The target is a polyketide cyclase from Eubacteriales.

Target sequence: MESMQKEIAKAFLQGVVTDKVREVYDLYTLPDFKHHNGFFSGDRESLLQGMIQSNEMFPNKKLTIKLAVAESPYVTVFSHVQITEGKEAAVVHIYRFKGEKIAEMWDISQEVSKDSPNKNGVF

Starting nanobody, numbered sequentially: EVQLVESGGRLVRTGGSLRLSCAASGRTSSSGDFGWFRQAPGKEREVVAAIFSRDGNTWHADFVKGRFTISRDNAKNTVYLQMNSLKPEDTAVYYCAAGRIFAHYVFFDYWGQGTQVTVSS

Co-folded model of the target and the binder:
């Protein structure tokens, strides 16, 4: 169960940064999926529209998964997103599953700065 | 609250040039990012260009690359869209918007009233 949930979270995350975003949303999320992104109203449609618009604006962005850990029903994924040259973020997504479907999501991000004093970097 | 007022839209000939302005006033939640959108009759609103507040980097849609340029004058708190080599298909109402551009989603919650651009043959 945890291994399958982890692979689903990774596939979902890779899909939402592409033109397949509606498809992976429909495939992997429950009808009552909710999220806790503070810039949106918490329903499926508002965040989905924000992601669709982002994919139209930045069709070449890359999402690289740095690690994923699971303790059922939760999966946490740490990823690197490059939207354009010089515009990058570290993002943590937490997913709560019901079986093989995503029921709930949290996300937290930090922009990557070239001026950071941290020699270890963000990753 | 943020107030956005567009100006500069008018009738112009094919091949002509036009500069749109967007005066921003009031408080933004974090010196937000800006975008220009357009909507032609019977079509959905589409993004034309964006500018990031943190570093001033810009993005332009492929259908306007080489022809349109977004810019910002921080002293005047005004965002511009320089439009060159205009075509009839650029005819639309142009909207300025303010919000945030994140790594994997965008959010624009403040919109101007729009300014009409009409390109004649």
């Amino acid at each position: 169960m945890e291994s399958m949930q982890k692979e689903i979270a990774k596939a979902f995350l890779q899909g939402v940064v592409t033109d397949k975003v509606r498809e992976v949303y429909d495939l992997y999320t429950l009808p009552d999926f909710k999220h806790h992104n503070g810039f949106f109203s918490g329903d499926r449609e508002s965040l989905l529209q924000g992601m669709i618009q982002s994919n139209e604006m930045f069709p070449n962005k890359k999402l690289t998964i740095k690690l994923a850990v699971a303790e059922s029903p939760y999966v946490t994924v740490f990823s690197h997103v490059q939207i354009t040259e010089g515009k990058e973020a570290a993002v943590v997504h937490i997913y709560r599953f019901k079986g093989e479907k995503i029921a709930e999501m949290w996300d937290i991000s930090q922009e990557v700065s070239k001026d950071s004093p941290n020699k270890n970097g963000v990753f | 609250e943020v107030q956005l007022v567009e100006s500069g839209g008018r009738l112009v000939r094919t091949g002509g040039s036009l500069r749109l302005s967007c005066a921003a006033s009031g408080r933004t939640s974090s010196s937000g990012d800006f975008g220009w959108f357009r909507q032609a009759p019977g079509k959905e609103r589409e993004v034309v260009a964006a500018i990031f507040s943190r570093d001033g980097n810009t993005w332009h849609a492929d259908f306007v690359k080489g022809r349109f340029t977004i810019s910002r004058d921080n002293a005047k708190n005004t965002v511009y869209l320089q439009m060159n080599s205009l075509k009839p298909e650029d005819t639309a109402v142009y909207y300025c918007a303010a919000g945030r551009i994140f790594a994997h989603y965008v959010f624009f919650d403040y919109w101007g009233q729009g300014t009409q651009v009409t390109v004649s043959s």

All structures and binding effects here are computed predictions that would need confirming by experiment.

For the p.Phe102Trp mutant, predicted affinity stays about level with the reference (the best design so far, initially the starting nanobody). In CDR3, Phe102 rests against target Phe39. The larger indole also reaches target Asn37, Phe40 and Ser109 and hydrogen-bonds to Asp107. Nearby losses, including the contact between binder Ala103 and target Val81, may offset these gains. Phe102 stays.

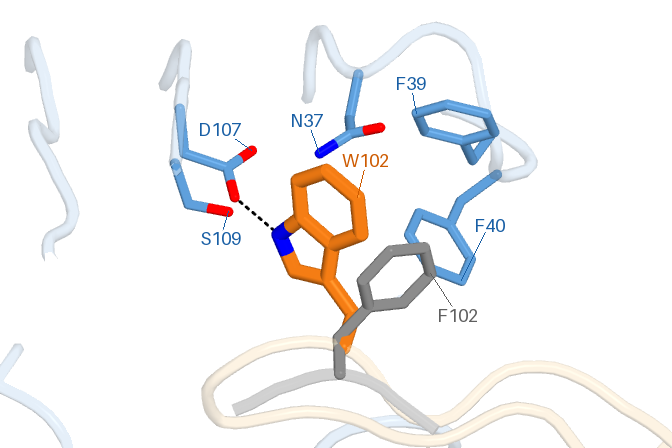
Close-up of p.Phe102Trp, with the old side chain gray, the new one orange, and target Asn37, Phe39, Phe40, Asp107 and Ser109 blue. Each close-up shows one of several predicted models, with close polar atoms joined by dashes; the description keeps to bonds found in a majority of the models.

With p.Trp59Ile and p.Phe107Tyr, the modelled interaction is essentially undisturbed. In CDR2, Ile59 retains tryptophan's contact with target Phe58 but neither touches Met57 nor hydrogen-bonds to its backbone. In CDR3, Tyr107 keeps target Phe40 and lets go of Phe39. The contacts do not explain why these losses are tolerated, and neither substitution is kept.

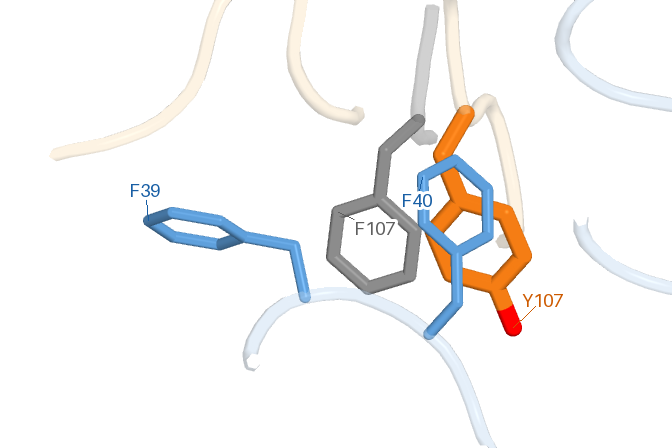
The p.Phe107Tyr substitution with target Phe39 and Phe40.

The mutant combining p.Asn57Ser and p.Phe107Lys is predicted to be affinity-enhancing and becomes the reference. In CDR2, Asn57 only grazes target Glu85, whereas Ser57 hydrogen-bonds to target Lys87. Binder Lys107 lies against target Phe40, plausibly through its hydrocarbon stem, without the old ring's Phe39 contact. The new hydrogen bond may help, but the two effects cannot be separated.

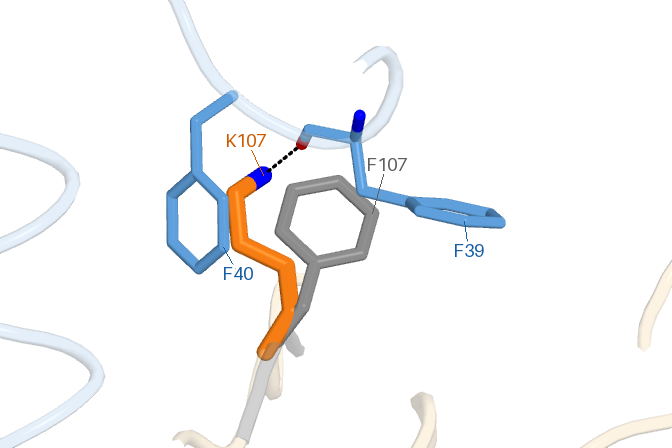
The p.Phe107Lys substitution with target Phe39 and Phe40.

Together, p.Phe52Arg and p.Ser57Asn are expected to render the binder less sticky toward the target. In CDR2, Arg52 trades phenylalanine's contact with target Lys87 for a salt bridge to Glu111. Binder Asn57 touches Lys87 without serine's hydrogen bond, and binder His104 loses target Val91. The new charge pair apparently fails to compensate, and the reference stands.

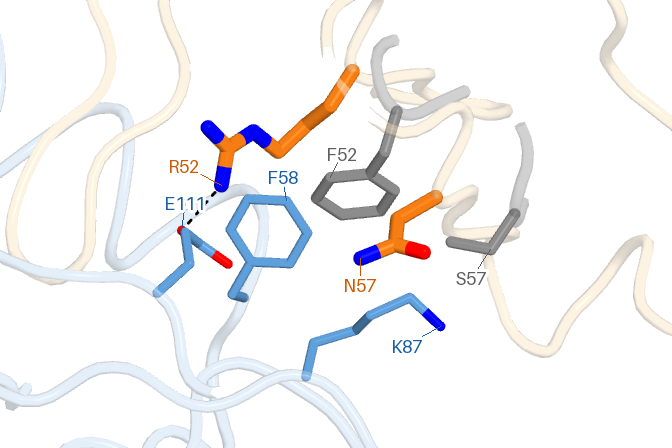
Substitutions p.Phe52Arg and p.Ser57Asn with target Phe58, Lys87 and Glu111.

For the mutant carrying p.Gly32Tyr and p.His104Ile, predicted affinity rises, and both substitutions enter the reference. CDR1 position 32 has no stable target contact before or after. In CDR3, His104 meets target Leu63, Val91 and His93, while Ile104 settles against Val17 and Val81. A branched hydrocarbon plausibly suits these valines, although an indirect contribution from Tyr32 remains possible.

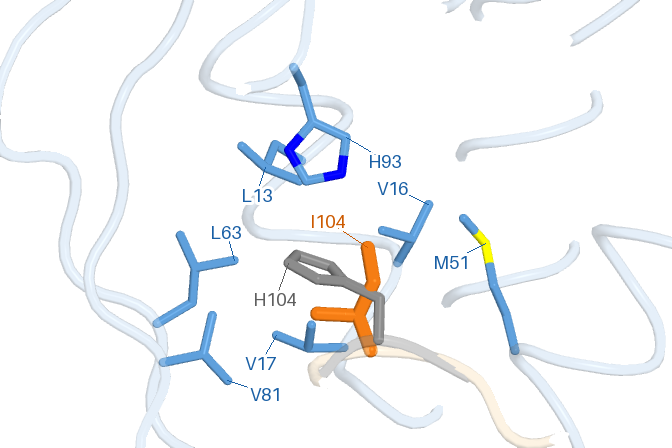
The p.His104Ile substitution among target residues including Val17, Leu63, Val81 and His93.

Due to p.Phe52Lys and p.Asp55Arg, the computed interaction is undermined. Target Lys87 loses both the ring of binder Phe52 and its salt bridge with binder Asp55. Lys52 merely brushes target Glu111, Arg55 finds no lasting partner, and binder Arg54 loses its packing against Glu111. Added positive charge probably fits poorly beside a target lysine. Both substitutions are dropped.

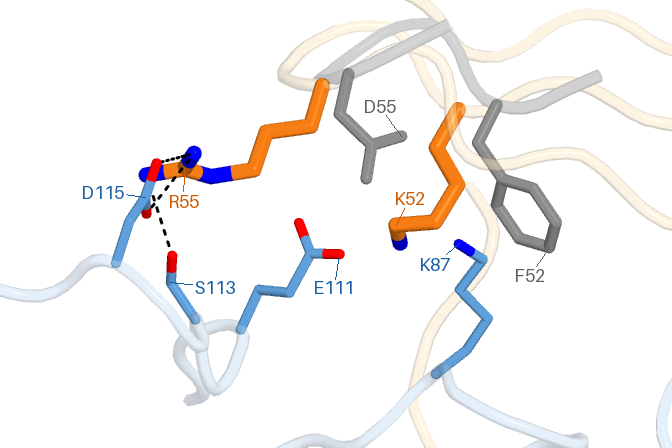
Substitutions p.Phe52Lys and p.Asp55Arg with target Lys87, Glu111, Ser113 and Asp115.

Mutant p.Phe108Leu is modelled as affinity-enhancing and becomes the reference. Phe108 in CDR3 leans on target Met57, whereas the smaller leucine only skims Gln53 and Met57. The gain belongs to this single substitution, yet the contacts do not account for it. One possibility is that less bulk lets the loop sit more comfortably.

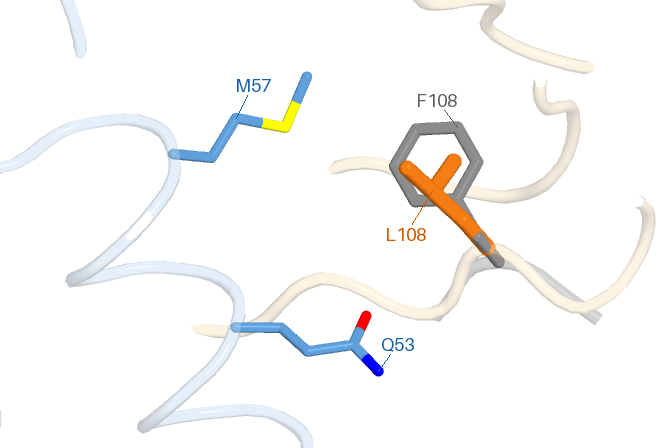
The p.Phe108Leu substitution with target Gln53 and Met57.

The pair p.Val106His and p.Lys107Tyr is predicted to make the binder far less sticky. Like valine, His106 makes a backbone-to-backbone hydrogen bond with target Gly50 and touches Gln53, Ser54 and Met57. Binder Lys107 reaches both target Phe39 and Phe40 in the current reference, but tyrosine reaches only Phe40. Binder Ile101 also loses target Phe58, and binder Tyr105 its hydrogen bond to target His93. Despite new contacts elsewhere, the loop may be less well seated. The reference is unchanged.

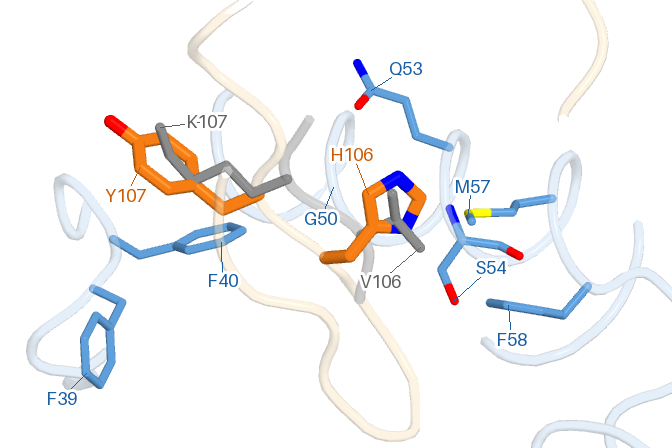
Substitutions p.Val106His and p.Lys107Tyr with target Phe39, Phe40, Gly50, Gln53, Ser54 and Met57.

For the p.Ile101Leu and p.Lys107Phe mutant, computed affinity falls sharply. Binder Leu101 keeps target Met57 but loses Phe58, and binder Phe107 keeps target Phe40 but loses Phe39. Binder Phe102 also parts from Phe39 and Phe40, and Ala103 from target Val81. These spreading losses suggest disturbed hydrophobic packing along CDR3, and neither substitution is retained.

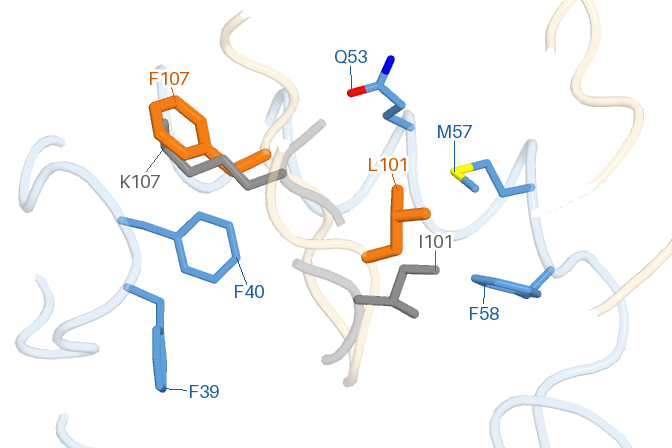
Substitutions p.Ile101Leu and p.Lys107Phe with target Phe39, Phe40, Gln53, Met57 and Phe58.

With p.Phe102Gly and p.Ile104Asp, the predicted interaction is about as strong as before. Gly102 gives up target Phe39 and Phe40 for a faint touch on Ile83. Asp104 leaves target Val17 and Val81 and hydrogen-bonds to His93, close to the like charge of target Asp107. Binder Tyr105 shifts from target Leu47, Met51 and His93 toward Asn37 and Phe39. The contacts do not readily explain such tolerance, and the reference stays.

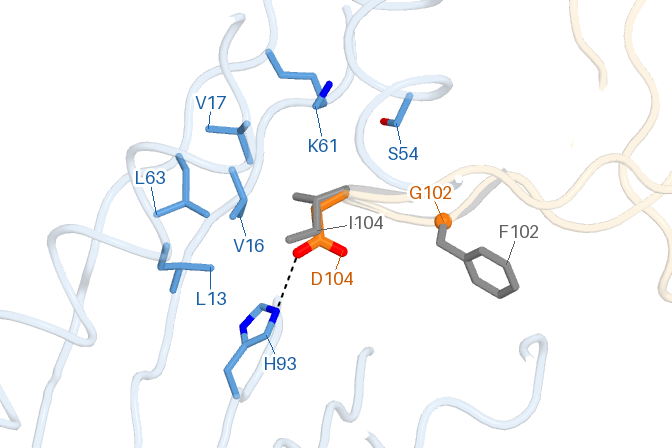
Substitutions p.Phe102Gly and p.Ile104Asp with target residues including Val17, Lys61, Leu63 and His93.

Mutant p.Asp109Asn is computed to be affinity-lowering and is discarded. Binder Asp109 has no persistent target contact, while asparagine grazes target Phe39 and binder Phe102 gains target Asn37. Nothing in these contacts explains the decline. The negative charge may instead help to shape CDR3.

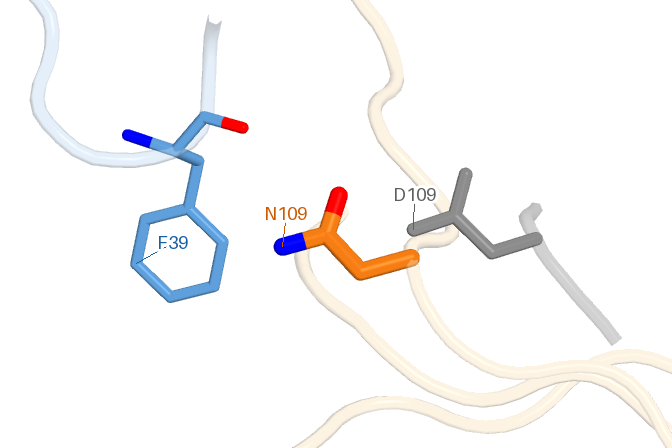
The p.Asp109Asn substitution with target Phe39.

Combined, p.Arg100Met and p.Val106Met leave the binder less sticky in the prediction. Binder Arg100 lies against target Phe39, a contact that methionine lacks. Binder Met106 preserves valine's contacts and extends to target Phe58, which binder Ile101 then loses. Either the missing arginine against an aromatic ring or competition for Phe58 could be responsible. Neither substitution is carried forward.

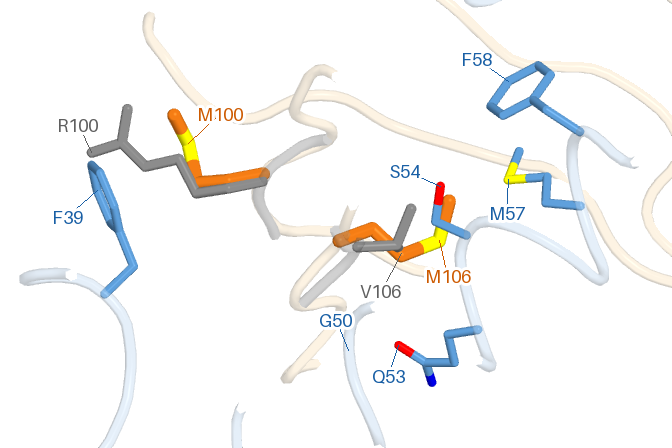
Substitutions p.Arg100Met and p.Val106Met with target Phe39, Gly50, Gln53, Ser54, Met57 and Phe58.

For the mutant with p.Ile104Met and p.Tyr105Phe, expected affinity stays roughly level. Met104 keeps target Val17 and Val81 and adds Leu63, Val91 and His93. Binder Phe105 remains against target Phe40, Leu47, Gly50 and Met51 but, lacking a hydroxyl, loses the hydrogen bonds to target His93 and Asp107. Broader packing may balance the lost polar bonds. The reference is retained.

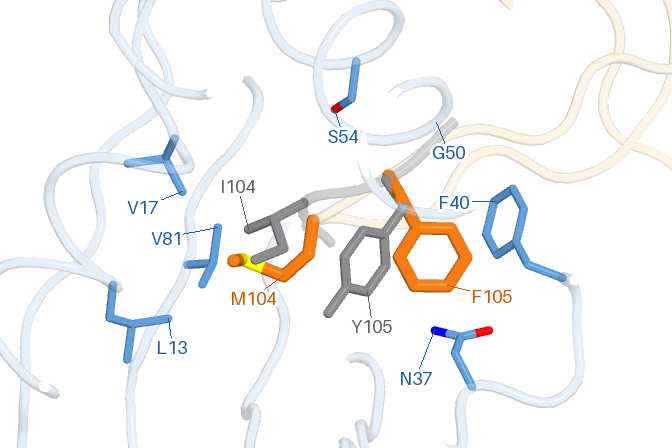
Substitutions p.Ile104Met and p.Tyr105Phe with target residues including Val17, Asn37, Phe40, Gly50 and Val81.

Due to p.Phe102Tyr and p.Ile104His, the modelled interaction is weakened. Tyr102 holds target Phe39 but not Phe40. His104 keeps target Val81, exchanges Val17 for Val91 and hydrogen-bonds to target Asp107. Farther away, binder Asp55 and Ser57 lose their bonds to target Lys87, so part of the cost may arise in CDR2. Both substitutions are set aside.

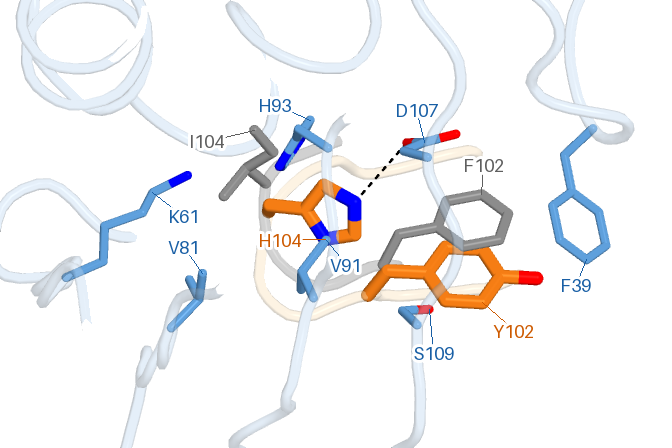
Substitutions p.Phe102Tyr and p.Ile104His with target residues including Phe39, Val81, Val91, His93 and Asp107.

The mutant pairing p.Val106Thr with p.Lys107Leu is predicted to be strongly affinity-lowering. Thr106 keeps the backbone bond to target Gly50 and the Ser54 contact but loses Gln53 and Met57, perhaps because a hydroxyl replaces one of valine's methyl groups. Binder Leu107 touches target Phe40 without Phe39, and binder Tyr105 switches a hydrogen bond from target His93 to Asn37. Either substitution could bear the cost, and neither is kept.

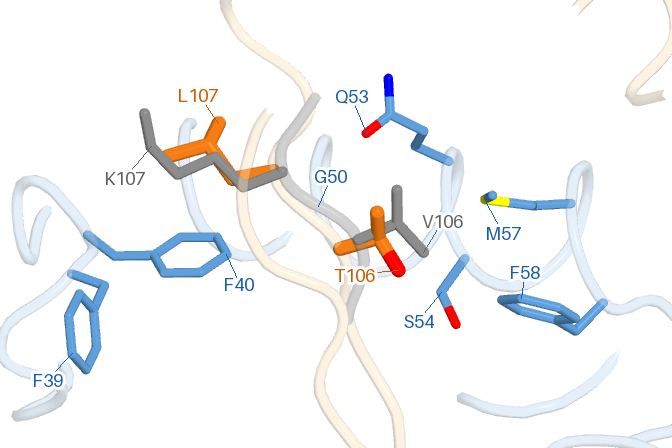
Substitutions p.Val106Thr and p.Lys107Leu with target Phe39, Phe40, Gly50, Gln53, Ser54 and Met57.

The best design overall carries p.Gly32Tyr, p.Asn57Ser, p.His104Ile, p.Phe107Lys and p.Phe108Leu. It is predicted to bind far better than the starting nanobody, and its interface is modelled with confidence.

Final sequence: EVQLVESGGRLVRTGGSLRLSCAASGRTSSSYDFGWFRQAPGKEREVVAAIFSRDGSTWHADFVKGRFTISRDNAKNTVYLQMNSLKPEDTAVYYCAAGRIFAIYVKLDYWGQGTQVTVSS

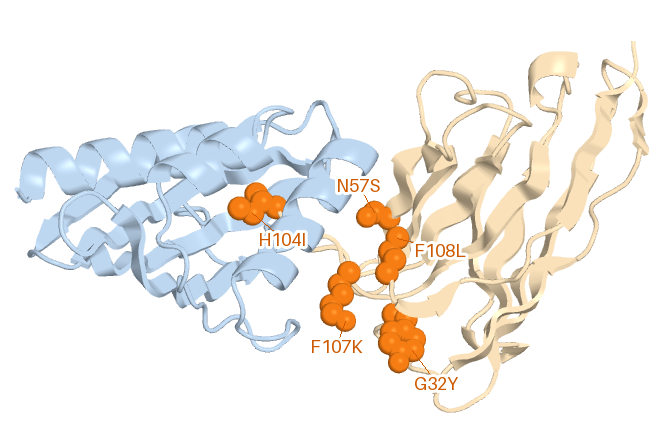
The whole final complex, with the target pale blue, the binder pale orange and side chains that differ from the start as orange spheres.

Against this target, the predictions favor a largely hydrophobic CDR3. Binder Ile101 meets target Met57 and Phe58, Ala103 meets Val81, and Ile104 meets Val17 and Val81. Binder Tyr105 sets its ring against target Phe40, Leu47 and Met51, while compact Val106 lies along the helix and bonds to the Gly50 backbone. Binder Arg100, Phe102 and Lys107 together cover target Phe39 and Phe40. In CDR2, the predictions favor surrounding target Lys87 with aromatic Phe52, acidic Asp55 and small, polar Ser57, while binder Arg54 pairs with target Glu111.

Single substitutions support leucine over phenylalanine at binder position 108 and aspartate over asparagine at 109. Positions 102 and 104 appear fairly tolerant, although designs with His104 fare worse than their Ile104 comparators. The predictions disfavor positive charge at 52 and 55, and replacing Arg100, Ile101, Val106 or especially Lys107, which is changed in every large decline. These cautions rest on paired substitutions, so each position's share remains uncertain.